# Designing a minibinder against a bacterial DUF4411 family protein

A tyrosine sits in the middle of the binding site on this bacterial DUF4411 family protein, with small helix residues on one side and a stretch rich in charged residues on the other. Our 87-residue minibinder lays its first and third helices across the site, each setting a phenylalanine against that tyrosine. All structures and outcomes here are computed predictions, with no experiment behind them.

Target sequence: MYVLDTNVISNLHKNYYRKRFVSLWEAFDQLVAGGEITSTREAYHELHDGAPGGDTEWAKANERLFTTPDAKEGAFVGKIYSVAHFQANIEKQKLFKGGRNADAFIVARAYAIGGTVVTMERLKPHAVKVPNICDHFKIPYLDLEGFMESEGWEF

Starting binder: HHHHLSENPEELDEELLETFRLFRKYAKNGVKSEAQADELRDIADDFDEYIEEHKDNADEKGKYRIEFMEFLLVIIFGLLEEYKQSQ

A model of the two together, with the target as the first chain:
């Protein structure tokens, strides 16, 4: 089971036009139909804060995949932000930059379901992005190439 | 209790940041007593009242504050449920 970061959803729709990448989208849509793809309500909101496009249309058509955080997820988001390094960066982002930050909720969703995070972010020392949170809490994560490798995708 | 949230935007922002820092303690150590749980329930009630009162008339900054309150509410409910199950 894969928990998709917003940037993966956007990247797929921006760079892999459905009419040109038919077999890719057939394989992806099979994963969705098989219950292998999910995300979070917070990721849904973050997508819709941006410009309308194929990704926001897809998210609206598949809104059931973007679940409301349950108590296990909420408690784990609290645990993420109990780490001072992660808390300080999010305070600056949340109040001064606006919008929801889905990062902690994406990781908490993967924790709660025993899933794997998929993100476009790369692990960088001292960063506080999705890979850093996953690495700290030992949550498995993949970039887009790693996701394609995990599914054996060759088109 | 009366509404505790300041009507002054800068004071409210500081109150929200202080509340978020308080959650570090509860998330790290767990909620340990009914008194701590009641504190969280009171905060949640204050946020619910503020959101209901301001959601239709908020400017851009007000919308950010409401979204931050909603974020904090998710954490509060998670902590309270863990406490309930530990009893």
């Amino acid at each position: 089971m894969y928990v998709l970061d917003t940037n993966v959803i956007s990247n797929l729709h921006k760079n892999y036009y459905r009419k040109r990448f038919v077999s890719l989208w057939e394989a992806f849509d099979q994963l969705v139909a098989g219950g292998e793809i999910t995300s979070t309500r917070e990721a849904y909101h973050e997508l819709h804060d941006g410009a309308p496009g194929g990704d926001t249309e897809w998210a609206k058509a598949n809104e059931r995949l973007f679940t409301t955080p349950d108590a296990k997820e909420g408690a784990f988001v609290g645990k993420i932000y109990s780490v001072a390094h992660f808390q300080a960066n999010i305070e600056k982002q949340k109040l001064f930059k606006g919008g929801r930050n889905a990062d902690a909720f994406i990781v908490a969703r993967a924790y709660a379901i025993g899933g794997t995070v998929v993100t476009m972010e790369r692990l960088k020392p001292h960063a506080v992005k999705v890979p850093n949170i996953c690495d700290h809490f030992k949550i498995p994560y993949l970039d887009l190439e790693g996701f394609m490798e995990s599914e054996g995708w060759e088109f | 209790h009366h509404h505790h949230l300041s009507e002054n935007p800068e004071e409210l922002d500081e109150e929200l940041l202080e509340t978020f820092r308080l959650f570090r303690k509860y998330a790290k150590n767990g909620v340990k007593s009914e008194a701590q749980a009641d504190e969280l329930r009171d905060i949640a009630d204050d946020f619910d009242e503020y959101i209901e009162e301001h959601k239709d008339n908020a400017d851009e900054k007000g919308k950010y504050r409401i979204e931050f309150m909603e974020f904090l509410l998710v954490i509060i409910f998670g902590l309270l449920e863990e406490y309930k199950q530990s009893q």

Each mutant is built on and compared with the template, meaning the best design so far.

Mutant 1. Q: The binder's R24, in helix 1, lies against target S82, A84 and Q87 and hydrogen-bonds to Q87, while its E82, in helix 3, touches target A75. Will R24Q+E82K let the binder engage more strongly? A: No, it is predicted to engage far less strongly. Q24 keeps only Q87, K82 leaves the target, and binder F20 loses its backbone hydrogen bond to Q87. Either the shorter reach or the reversed charge could be responsible.

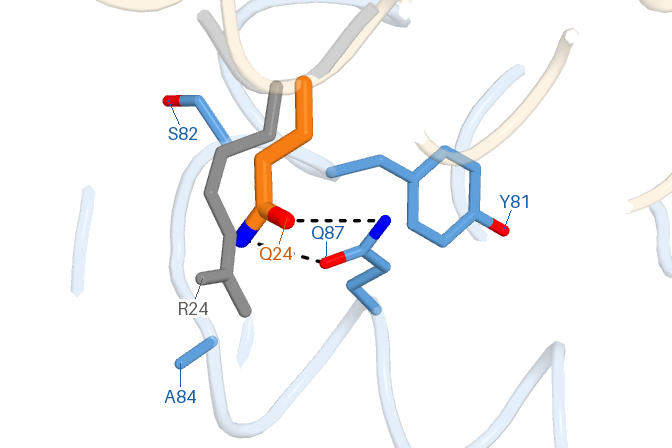
R24Q beside target Y81, S82, A84 and Q87, with the old side chain gray, the new one orange and target residues blue. Here and below, any dashes link polar atoms that lie close in one sampled model; the text counts only contacts that most of the models share.

Mutant 2. Q: Binder E67, in helix 3, grazes G99 and R100 in a target loop. What does E67T mean for engagement? A: Much weaker engagement is predicted. T67 rests on R100, but binder L17 shifts from target E91 to K92, and the backbone bond from binder F20 to target Q87 goes. Threonine removes a negative charge near an arginine, and its branching may suit the helix poorly.

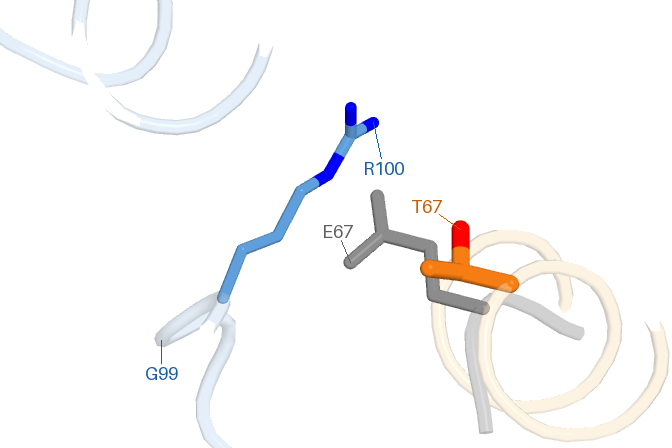
E67T with target G99 and R100.

Mutant 3. Q: Binder A27, in helix 1, sits against target G78. How does A27S affect the bound state? A: The modelled bound state is stabilised, and this becomes the template. S27 keeps the contact and hydrogen-bonds to the backbone of G78. Glycine leaves its backbone accessible, which probably rewards a small polar partner. Binder L16, K28 and Y64 also gain target F96, S82 and K97 respectively, while binder L17 leaves target L95.

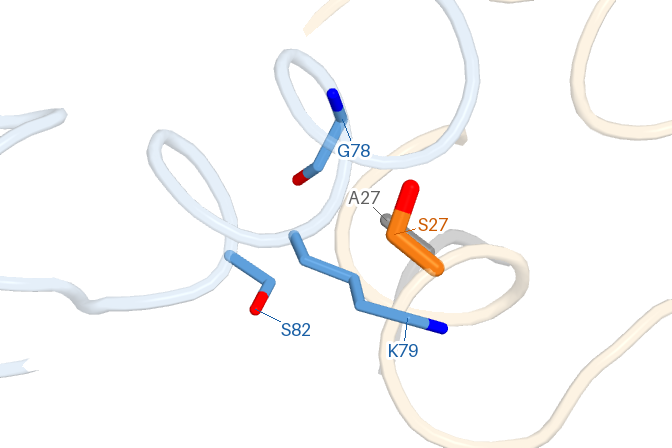
A27S with target G78, K79 and S82.

Mutant 4. Q: Binder L17, in helix 1, now touches target K92, and binder V74, in helix 3, covers target P69 and F105. Would L17F+V74G outcompete the template? A: No, it is expected to lose by a wide margin. F17 reaches target E91 and L95, but the new glycine merely brushes the target's own G74. Removing valine plausibly uncovers a hydrophobic patch and loosens the helix, though the bulky phenylalanine may share the blame.

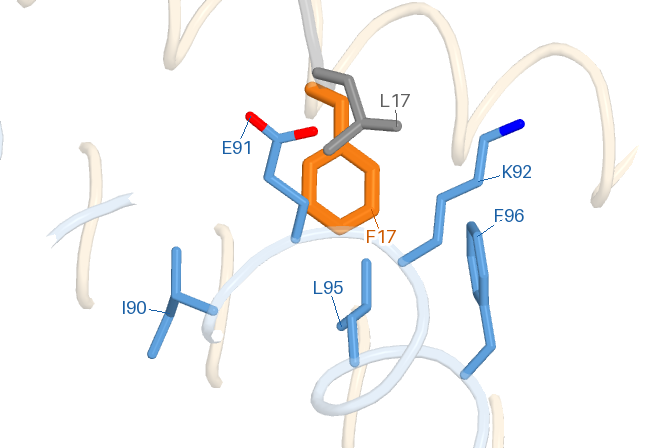
L17F among target I90, E91, K92, L95 and F96.

Mutant 5. Q: In helix 1 of the template, R21 skims target Q87 and R24 leans on target S82. Does R21K+R24Q tend to improve or spoil binding? A: It tends to spoil predicted binding. K21 finds no lasting partner, while Q24 keeps S82 and hydrogen-bonds to Q87. Binder L16 and F68 lose target F96, and binder K28 loses S82. Both mutants containing R24Q fare poorly, which casts suspicion on it, but neither tests it alone.

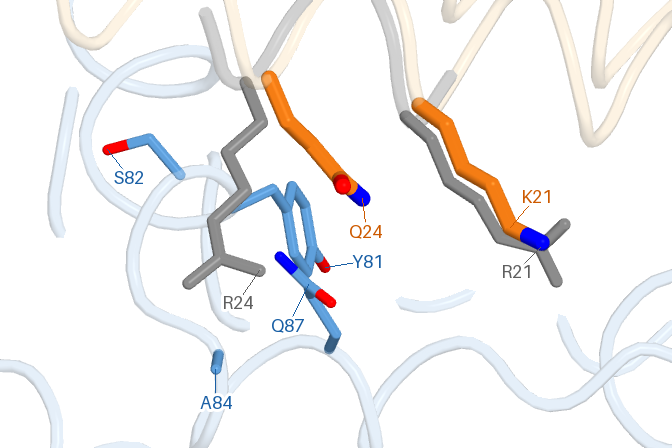
R21K+R24Q with target Y81, S82, A84 and Q87.

Mutant 6. Q: In this template, binder E67 forms a salt bridge with target R100. Is E67R good or bad for binding? A: Bad, according to the prediction. R67 pairs with target D49 instead, binder Y64 gains target G98, and binder L16 loses target F96. With arginine, the new pairing apparently does not repay what is given up.

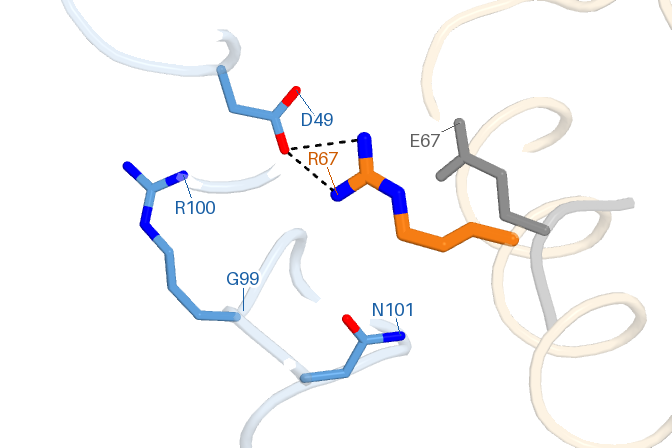
E67R with target D49, G99, R100 and N101.

Mutant 7. Q: Binder R21 only skims target Q87, while binder Y64, in helix 3, lies on target F96 and K97. Will R21Q+Y64F make the binder engage more strongly? A: No, about as strongly in the model, so the template stays. Q21 still skims Q87, and F64 sits on target K97 and G98. Binder S27 loses its hydrogen bond, while binder R24 gains one to the backbone of target Y81. The tyrosine hydroxyl may be dispensable, or gains and losses may cancel.

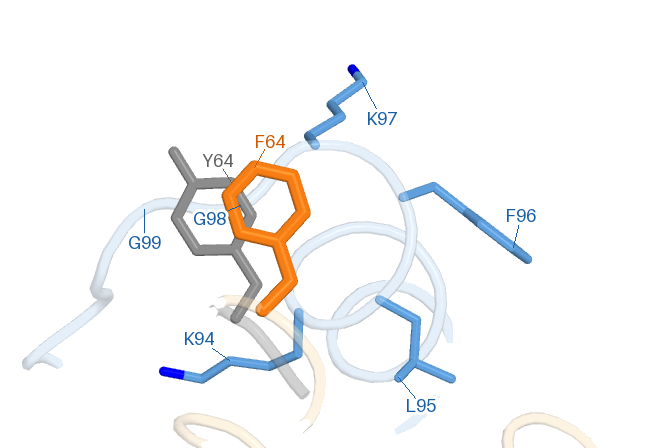
Y64F beside the target stretch from K94 to G99.

Mutant 8. Q: Binder D13, in helix 1, and F68, in helix 3, both touch target F96. What should we expect from D13I+F68L? A: Probably weaker engagement, as computed. I13 hardly reaches target L95, and L68 settles on target K94. Binder L16 also loses F96, and binder Y64 loses target K97. Leucine may fill the space less well than an aromatic ring, but the two substitutions cannot be separated.

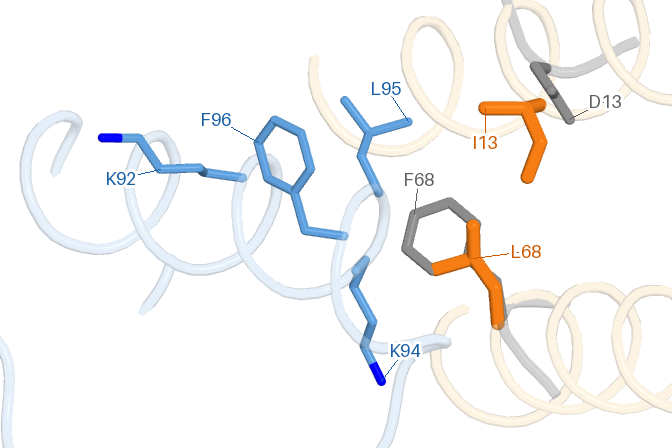
D13I+F68L with target K92, K94, L95 and F96.

Mutant 9. Q: Binder E67 pairs with target R100. How would you characterise the impact of E67K? A: The computed bound state is essentially unaltered, and the template is kept. K67 bridges to target D49, and binder K28 slips off target S82. A positive charge is therefore tolerable here, perhaps because one salt bridge replaces another. Arginine reaches D49 too, so that bridge does not explain why lysine fares better.

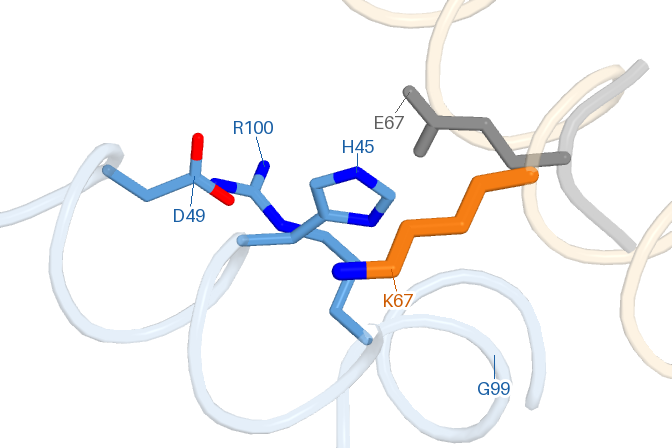
E67K with target H45, D49, G99 and R100.

Mutant 10. Q: Binder R21 lies at the edge of target Q87, and binder E82 rests on target A75. Would R21L+E82I beat the template to the target? A: No, it is predicted to lose heavily. L21 makes no stable contact, I82 stays on A75, and binder D13 and L16 come away from target F96. Both substitutions put hydrophobic groups where charges were, without gaining a partner, which is probably costly if they remain exposed to water.

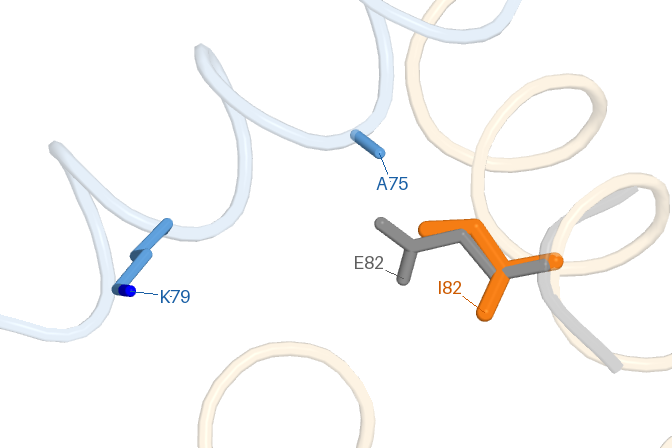
E82I with target A75 and K79.

Mutant 11. Q: Binder E67 lies along target R100 and pairs with its charge. Does E67D improve or spoil binding? A: The prediction is that it spoils it. D67 keeps the salt bridge, yet binder D13, L16 and F68 all lose target F96. Charge alone seems insufficient: aspartate is shorter and less comfortable in a helix, and may hold R100 at the expense of the fit elsewhere.

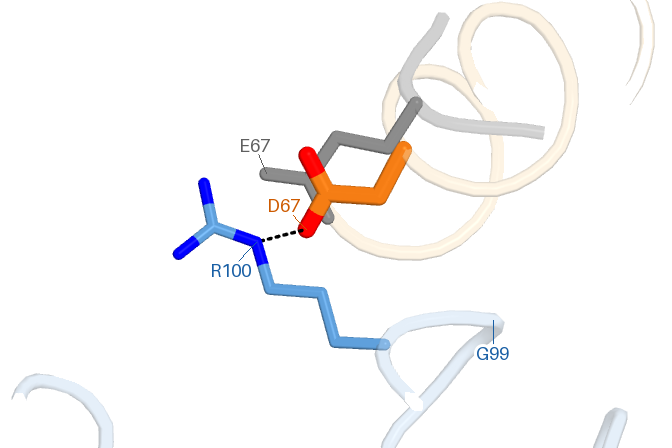
E67D with target G99 and R100.

Mutant 12. Q: Binder L17 touches target K92, and binder F77, in helix 3, has only glancing contact with target A71. Good or bad for binding: L17I+F77N? A: Good, as modelled, and both substitutions join A27S in the template. I17 nestles against target E91 and L95, while N77 remains marginal at A71. Binder D13 moves to L95 as it, L16 and F68 release target F96. Isoleucine may fit this surface better, and asparagine may help by replacing a little-used hydrophobic ring, but neither is tested alone.

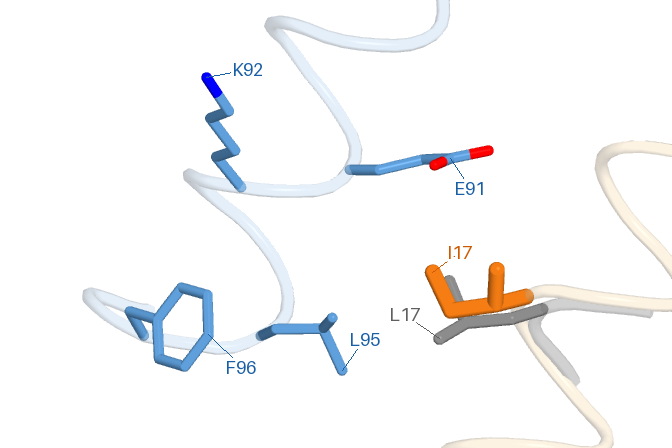
L17I with target E91, K92, L95 and F96.

Mutant 13. Q: Binder F47, in helix 2, has no regular target contact, and binder E67 still pairs with target R100. Will F47M+E67R strengthen engagement over the new template? A: No, predicted engagement is weaker. M47 stays off the interface, R67 turns to target H45 and bridges to D49, and binder D13 and I17 lose target L95. This echoes E67R alone, although methionine could also disturb the binder's own packing.

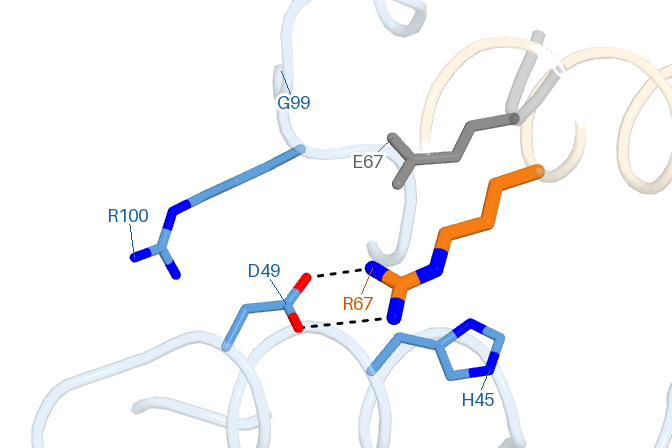
E67R with target H45, D49, G99 and R100.

Mutant 14. Q: Binder N57 sits in a loop with no settled target partner, while binder E67 holds target R100. What follows from N57T+E67R? A: Weaker engagement is expected. T57 finds no partner either, and R67 again takes up target H45 and D49. Binder D13 and I17 lose target L95, and binder F68 loses target K94. The recurring pattern points to arginine, without clearing N57T.

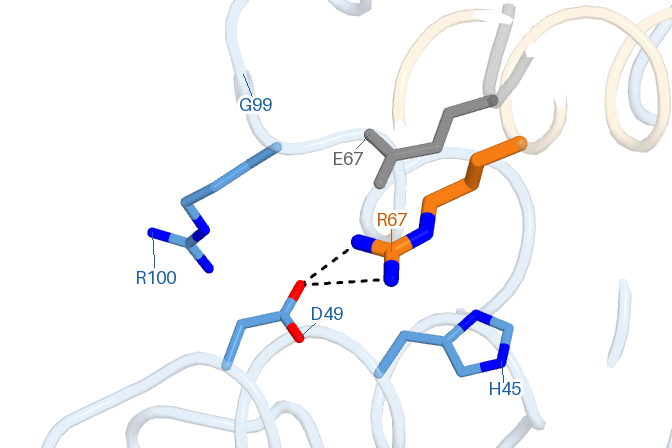
E67R near target H45, D49, G99 and R100.

Mutant 15. Q: Binder R21 now lies against target E91 and forms a salt bridge with it. What does R21Y do to the bound state? A: The predicted bound state is destabilised. Y21 hydrogen-bonds to E91, but neighbouring binder F20 loses both E91 and its backbone bond to target Q87. A neutral, rigid ring is probably a poor replacement for a flexible positive side chain beside this glutamate.

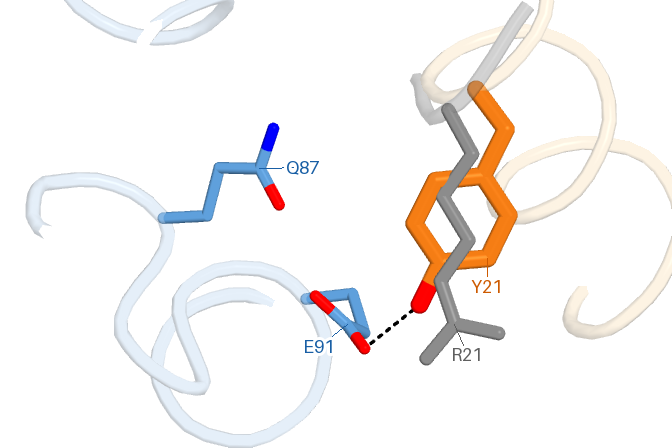
R21Y with target Q87 and E91.

Mutant 16. Q: Binder E14, in helix 1, makes no persistent target contact, and binder E67 bridges to target R100. Would E14Q+E67R outcompete the template? A: No, the model suggests it would lose. Q14 remains unengaged and R67 switches to target D49. Binder D13, L16 and Y64 pick up target F96, while the contacts of binder D13 and I17 with target L95 disappear. Arginine is again the likelier cause, and regaining F96 does not appear to compensate.

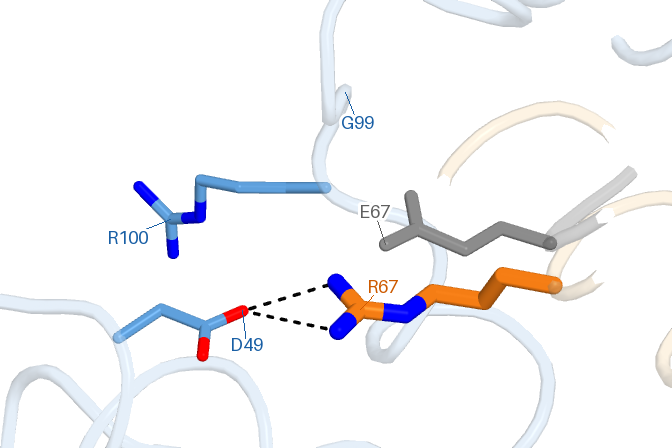
E67R with target D49, G99 and R100.

Mutant 17. Q: Binder D45, in helix 2, has no consistent contact with the target. Does D45S tend to improve or spoil binding? A: It seems to do neither in the prediction, and the template stands. S45 is likewise clear of the target, which probably explains why losing the charge matters so little.

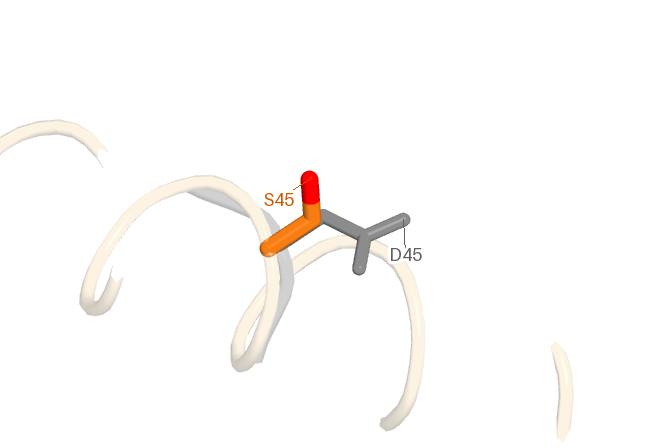
D45S, with no target residue close enough to be drawn.

The best design overall is mutant 12, which carries L17I+A27S+F77N. It is predicted to bind far better than the starting design, and its interface is modelled with confidence.

Final binder: HHHHLSENPEELDEELIETFRLFRKYSKNGVKSEAQADELRDIADDFDEYIEEHKDNADEKGKYRIEFMEFLLVIINGLLEEYKQSQ

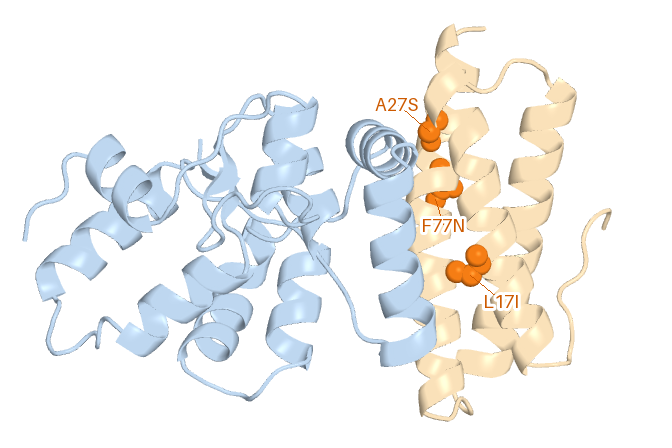
The whole final complex, with the target pale blue, the binder pale orange and the side chains that differ from the start as orange spheres.

So what does this target want from a binder? The predictions favor a hydrophobic centre, with binder F20 and F71 around target Y81, binder V74 over target P69 and F105, and binder I75 on target V77 and G78. Of these, only V74 is ever substituted, so the case for the others rests on their contacts. Nearby, the aromatic rings of binder Y64 and F68 lie along target K94, K97 and G98.

Along helix 1, the predictions favor serine at 27, small enough to sit on target G78 and able to hydrogen-bond to its backbone. They also favor arginine at 21 for target E91, and arginine at 24 to span target S82, A84 and Q87. Isoleucine at 17, against target E91 and L95, is favored together with a polar asparagine at 77 in helix 3. At binder position 67, glutamate facing target R100 works well, and lysine is comparable in its one test.

The predictions argue against threonine, aspartate or arginine at binder position 67, and against tyrosine at 21. On the weaker evidence of paired substitutions, they also discourage glycine at 74, glutamine at 24, leucine at 68, and lysine or isoleucine in place of the glutamate at 82.